Biochemist: What are the two sequences?

The target, a DUF4097 domain-containing protein from Paenibacillus, possibly just one domain: MPKTNFSTDEKGEMNIKTETGDIGVDYGTEPSNLKVKVENAKGDTSVNLGGLSTANETNKDVSGTIGAGENSLYVKSRSGTIEVK

The starting nanobody, numbered sequentially rather than by an antibody scheme: EVQLVESGGGVVQPGGSLRLSCAASGSTFGVLKMAWYRQAPGKQRELVALIRGGGGIDSADSVKGRFTISRVNAKDTVYLQMNSLRPEDTALYYCYMELRRGDAEVGYWGQGTLVTVSS

Structure prediction before any mutation:
């Protein structure tokens, strides 16, 4: 399936929502101050970020914090693969 | 990516007016809507007013007739004119922009500007 990729930095609050298709979030500079929440109803989720203190981690849902968590990423999908790195 | 910067917040007496501004920078093609939200202490963030990419406007019943959202010449700048301010309008006001990217909708938030209405 086509994949929608976001090449970004950690600054601010970003929310991504989709029903299908694959989502990639690729941080150019490794985040040091980011709260992460990924909710995936049916697909697989992979979060590969250094320093992430996970509060919840399954193959679908991941939540956790890097540093103070002053910036945030929220990704929600019904299906498809989500990769954050 | 997109960054949003709000300005114009401050302290004002009941009955007063303020004008908030929000400037967007970055790759802003595909705008679905721009909006103002607010969050009072202990409450959830709530929609105040929005303007769609096509120009349609909506606002919360609690501010209708008092607050006006606008854009100038289809720029990536949005304003909120707030008149007849009340103590219950006290909140952190956030700018929000929602864009289409492929099959995804992506929303960006500013860091907020504080509005305090008190005597």

Structural biologist: The site is mostly beta strand, around target Phe6 and Glu13 to Thr18. Binder Glu105, Gly107 and Trp109 pair backbone to backbone with target Lys17, Asn15 and Glu13. Between them, in CDR3, Val106 rests against target Phe6, Met14 and Ile16, and Tyr108 against Met14. All structures and outcomes here come from computation, not experiment.

Biochemist: What does p.Asp103Ser + p.Glu105Pro + p.Tyr108Phe do to the nanobody?

Structural biologist: It is strongly disfavored by the calculation, and no reliable complex emerges. Proline lacks the amide hydrogen used in strand pairing, so it may disrupt the link to target Lys17, though it is not tested alone.

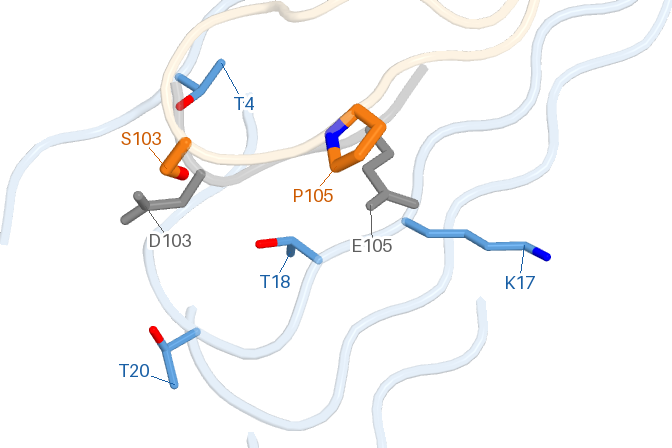
Mutations p.Asp103Ser + p.Glu105Pro overlaid on the earlier pose near target Lys17 and Thr18, with old side chains gray, new ones orange and target residues blue. Only one of the repeated predictions is pictured each time, with dashes for its possible hydrogen bonds; some don't hold up in repeat predictions, and the text doesn't count them.

Biochemist: And p.Asp103His + p.Ala104Val + p.Tyr108Gln?

Structural biologist: The calculation disfavors it. His103 adds hydrogen bonds around target Thr4 and Thr18, and Val104 packs where alanine only grazed. Gln108 still meets target Met14, but binder Val106 loses it, which may outweigh those gains.

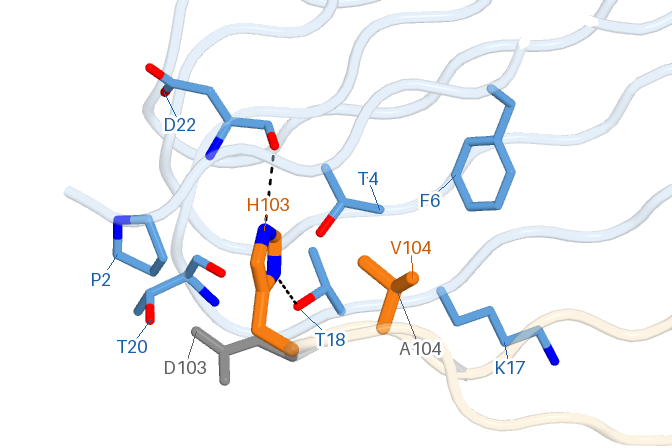
Mutations p.Asp103His + p.Ala104Val near target Thr4, Phe6 and Thr18.

Biochemist: What about p.Ala104Asn + p.Glu105Asp + p.Tyr108Ser?

Structural biologist: Strongly disfavored, with no dependable placement. Serine offers target Met14 little surface, and asparagine and aspartate are poor strand formers; either problem could contribute.

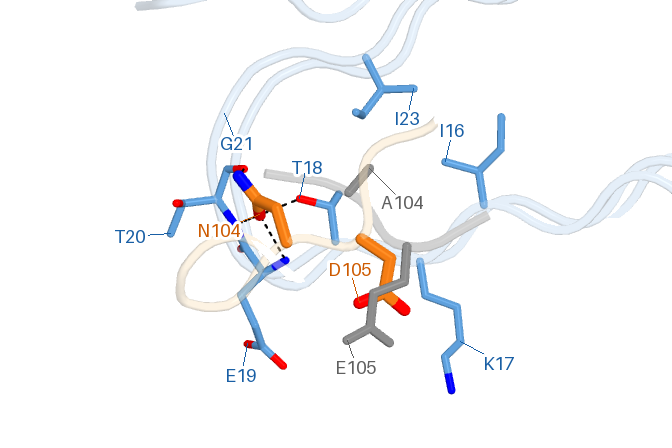
Mutations p.Ala104Asn + p.Glu105Asp near target Ile16, Lys17 and Thr18.

Biochemist: How does p.Arg101Asn + p.Ala104Glu fare?

Structural biologist: It too is heavily disfavored, and its docking is uncertain. Arg101 lies against target Phe6 in the current lead, while glutamate at 104 would bring charge near the nonpolar target Ile16 and Ile23.

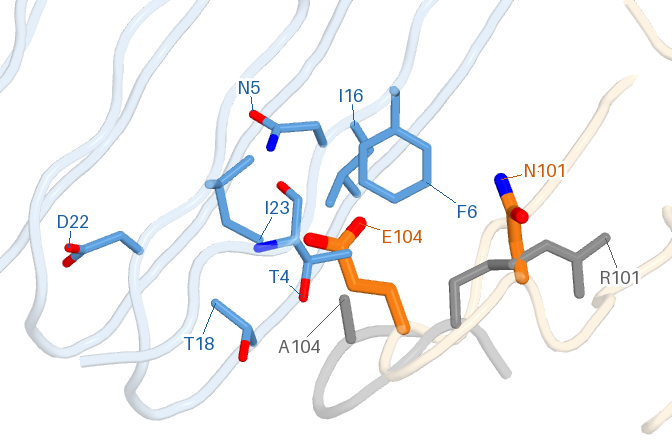
Mutations p.Arg101Asn + p.Ala104Glu overlaid on the earlier pose near target Phe6, Ile16 and Ile23.

Biochemist: And p.Val106Ile + p.Tyr108Phe?

Structural biologist: The calculation disfavors this pair. Both residues keep their partners, and binder Gln3 gains target Lys11, so the contacts do not explain the decline.

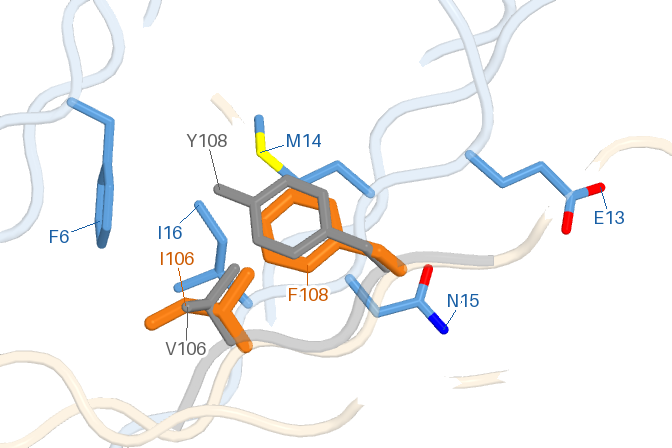
Mutations p.Val106Ile + p.Tyr108Phe beside target Phe6, Met14 and Ile16.

Biochemist: What happens with p.Ala104Val + p.Glu105Thr + p.Tyr108His?

Structural biologist: It is strongly disfavored and yields no trustworthy pose. Val104 has already appeared in a docked variant, so suspicion falls more on 105, opposite target Lys17, or the polar histidine beside target Met14.

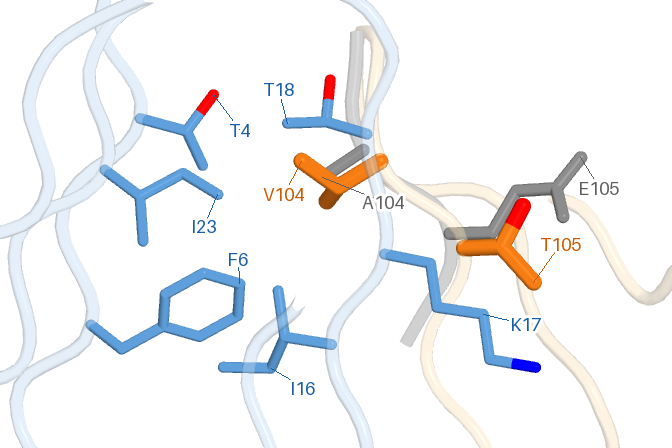
Mutations p.Ala104Val + p.Glu105Thr near target Ile16, Lys17 and Thr18.

Biochemist: And p.Val106Trp + p.Tyr108Leu?

Structural biologist: Disfavored by a wide margin, again without a credible complex. Tryptophan may be too bulky for valine's place among target Phe6, Met14 and Ile16.

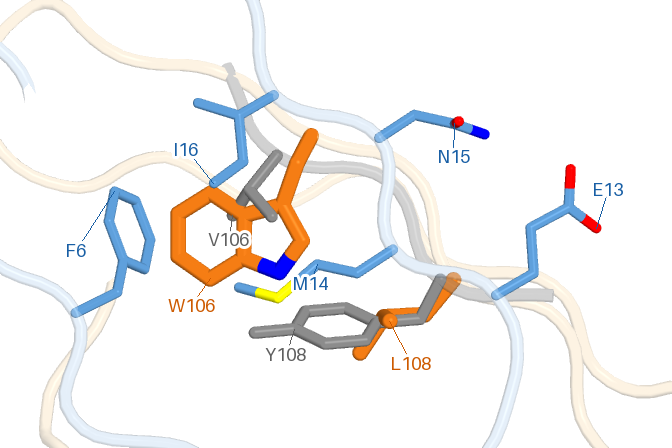
Mutations p.Val106Trp + p.Tyr108Leu near target Phe6, Met14 and Ile16.

Biochemist: What of p.Lys33Glu + p.Met34Val + p.Gly53Ser?

Structural biologist: The calculation is essentially indifferent. These CDR1 and CDR2 positions make no lasting contact with the target before or after, and the starting design remains the current lead.

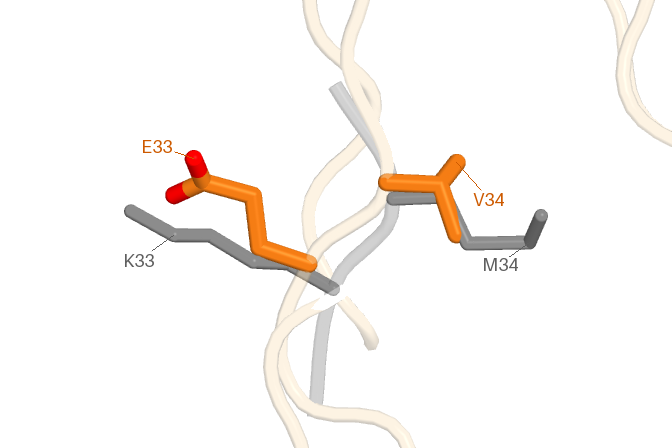
Mutations p.Lys33Glu + p.Met34Val, with no target residue close enough to draw.

Biochemist: And p.Asp103Glu + p.Ala104Trp + p.Val106Trp?

Structural biologist: This variant is sharply disfavored and cannot be placed reliably. Two large rings replacing small side chains near target Phe6 and Ile16 could crowd the paired strands apart.

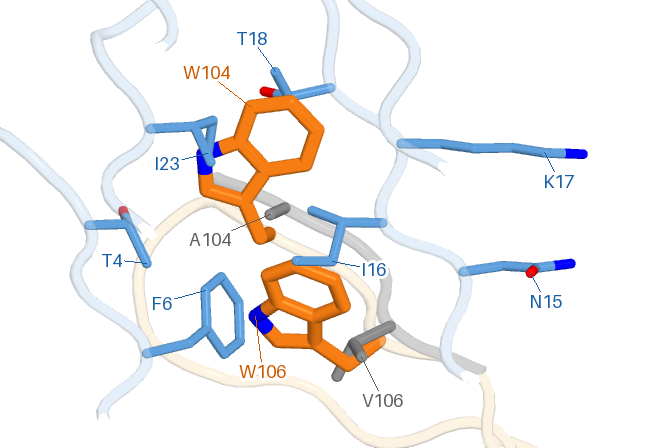
Mutations p.Ala104Trp + p.Val106Trp overlaid on the earlier pose near target Phe6 and Ile16.

Biochemist: How about p.Arg101His + p.Ala104Val + p.Gly107Asp?

Structural biologist: It is favored by the calculation and becomes the current lead. His101 gives up target Phe6 and just brushes Thr4, while binder Phe29 now packs on Phe6. Val104 meets target Ile23, Asp107 keeps the backbone bond to target Asn15, and Asp103 gains hydrogen bonds to target Thr18 and Thr20. These gains apparently outweigh a lost salt bridge between binder Arg45 and target Glu13, but no single mutation can be credited.

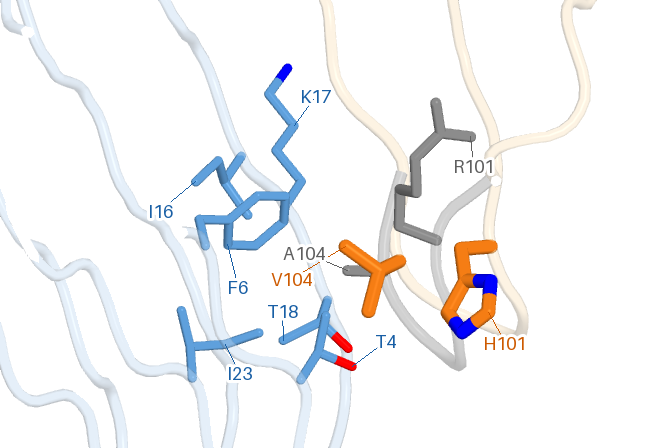
Mutations p.Arg101His + p.Ala104Val near target Thr4, Phe6 and Ile23.

Biochemist: From there, p.Ile57Thr + p.Val106Ile + p.Asp107Gly?

Structural biologist: Strongly disfavored, with no convincing pose. Position 57 has no steady target contact, so the likelier causes are isoleucine's fit against target Phe6 and Ile16, or glycine loosening the strand opposite Asn15.

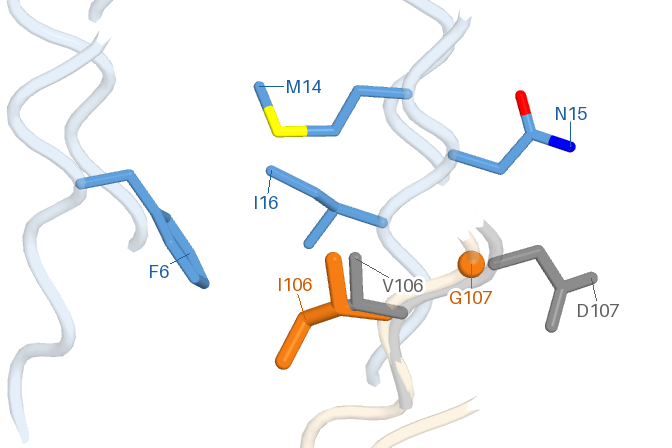
Mutations p.Val106Ile + p.Asp107Gly near target Phe6, Asn15 and Ile16.

Biochemist: And p.Thr28Ile + p.Val106Leu + p.Tyr108Met?

Structural biologist: The calculation favors it, and all three carry forward. Leu106 reaches target Met14 as well as Phe6 and Ile16, whereas the previous lead's valine reaches only the latter two. Met108 keeps target Met14, and Ile28 lightly touches target Thr4 and Asn5. Leucine branches farther from the backbone than valine or isoleucine, which may suit this patch.

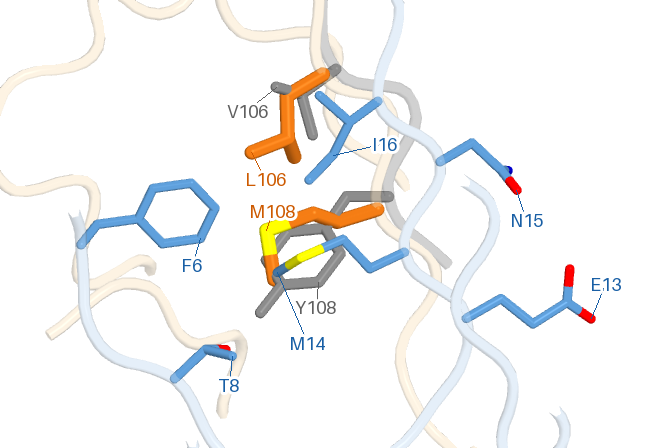
Mutations p.Val106Leu + p.Tyr108Met against target Phe6, Met14 and Ile16.

Biochemist: What about p.Ile28Thr + p.Phe29Glu + p.Val104Tyr?

Structural biologist: It is strongly disfavored. Tyr104 gains hydrogen bonds to target Pro2, Thr4 and Asp22, but positions 28 and 29 lose the target, and Leu106 loses target Phe6 and Ile16. The new polar contacts seem poor compensation for that nonpolar packing.

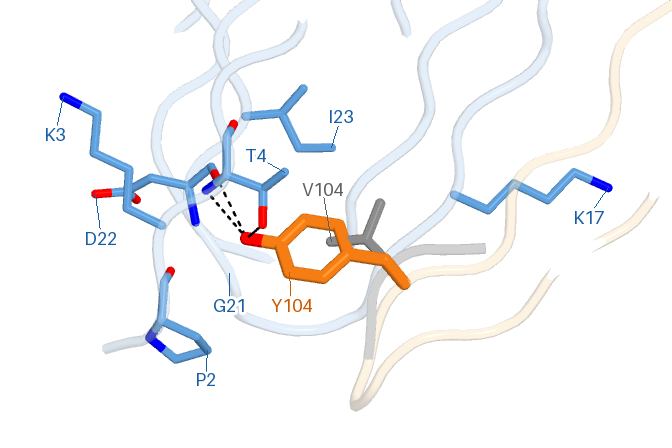
Mutation p.Val104Tyr near target Pro2, Thr4 and Asp22.

Biochemist: And p.Met34Ile + p.Asp103Glu?

Structural biologist: This pair is favored, giving a new current lead. The longer Glu103 keeps hydrogen bonds to target Thr20 but drops Thr18 and Glu19, and binder Val2 gains packing on target Met14. Ile34 makes no steady contact, so the source of the improvement is unclear.

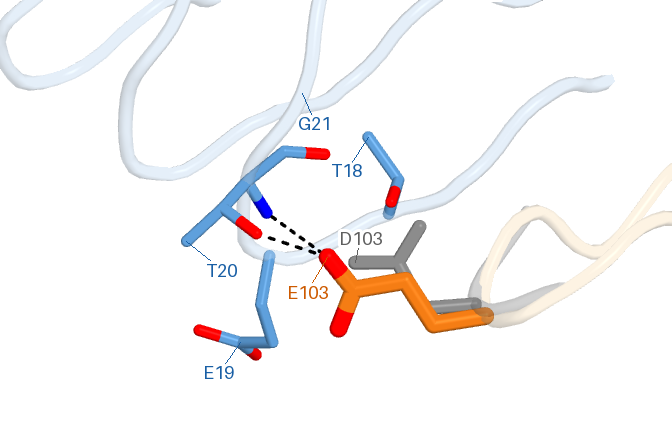
Mutation p.Asp103Glu beside target Thr18, Glu19 and Thr20.

Biochemist: What does p.Leu106Glu + p.Asp107Phe do?

Structural biologist: The calculation strongly disfavors it and finds no reliable complex. Glutamate would put charge into the target's nonpolar patch, and phenylalanine cannot make the side-chain hydrogen bond that Asp107 now forms with target Asn15.

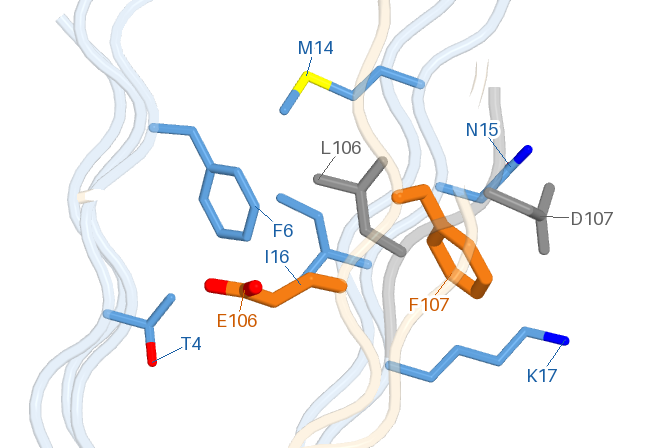
Mutations p.Leu106Glu + p.Asp107Phe near target Phe6, Met14, Asn15 and Ile16.

Biochemist: And p.His101Arg + p.Asp107Gly?

Structural biologist: Restoring these starting residues is heavily disfavored. Gly107 keeps only the backbone bond to target Asn15, and Arg101 loses target Thr4. Binder Val2 and Phe29 both lose target Phe6. Binder Arg45 regains its salt bridge and Val104 picks up Phe6, apparently without making up the loss.

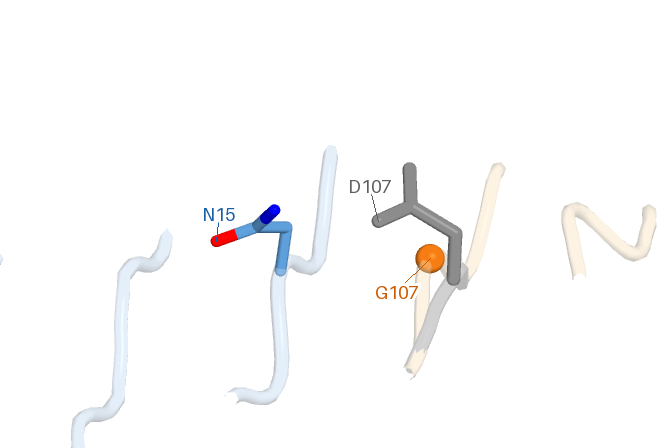
Mutation p.Asp107Gly opposite target Asn15.

Biochemist: How about p.Asp107Gly + p.Met108Phe?

Structural biologist: Strongly disfavored, with no dependable pose. It removes the side-chain bond to target Asn15 and puts a rigid ring beside target Met14. Every return to Gly107 fares badly, suggesting that aspartate matters, though another mutation always accompanies it.

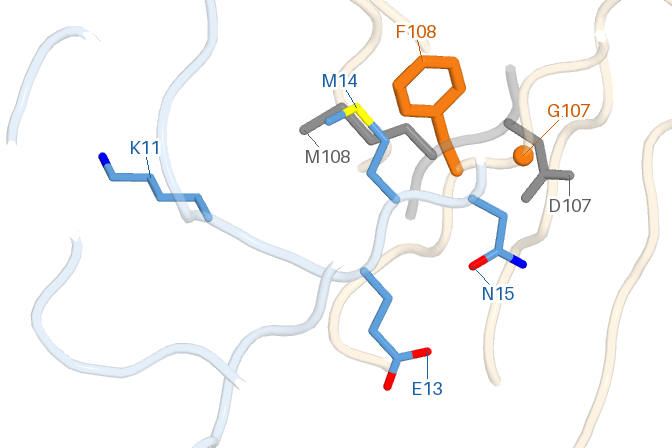
Mutations p.Asp107Gly + p.Met108Phe near target Met14 and Asn15.

Biochemist: Which design comes out best overall?

Structural biologist: The one carrying p.Thr28Ile + p.Met34Ile + p.Arg101His + p.Asp103Glu + p.Ala104Val + p.Val106Leu + p.Gly107Asp + p.Tyr108Met. It is strongly favored over the start, with a confidently predicted interface.

Its sequence is: EVQLVESGGGVVQPGGSLRLSCAASGSIFGVLKIAWYRQAPGKQRELVALIRGGGGIDSADSVKGRFTISRVNAKDTVYLQMNSLRPEDTALYYCYMELRHGEVELDMWGQGTLVTVSS

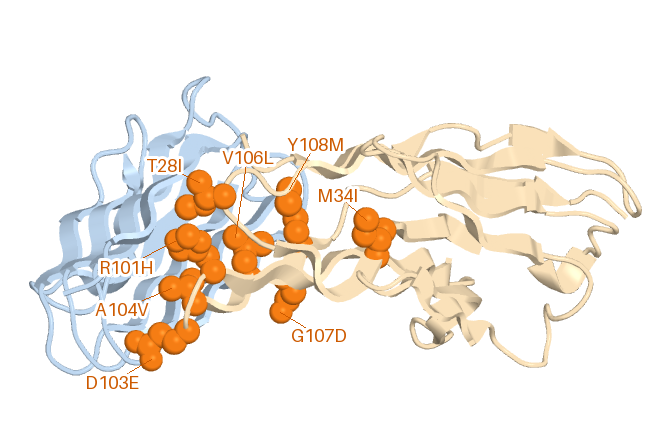
The final complex, with the target pale blue, the binder pale orange and side chains that differ from the start as orange spheres.

Biochemist: So what does this target want from a binder?

Structural biologist: The predictions favor a strand pairing with target Lys17, Asn15 and Glu13 through binder Glu105, Asp107 and Trp109. They favor nonpolar cover for target Phe6, Met14 and Ile16, supplied by leucine at 106, methionine at 108, Phe29 and Val2. Around that core, they prefer modestly sized His101 and Val104 by target Thr4, and acidic hydrogen-bond partners at 103 for target Thr20 and at 107 for target Asn15.

They disfavor variants that replace Glu105, put tryptophan, isoleucine or charge at 106, put large rings at 104, or restore Gly107. Since mutations always come in groups, these preferences are inferences. Extra hydrogen bonds appear not to pay when the nonpolar packing is lost.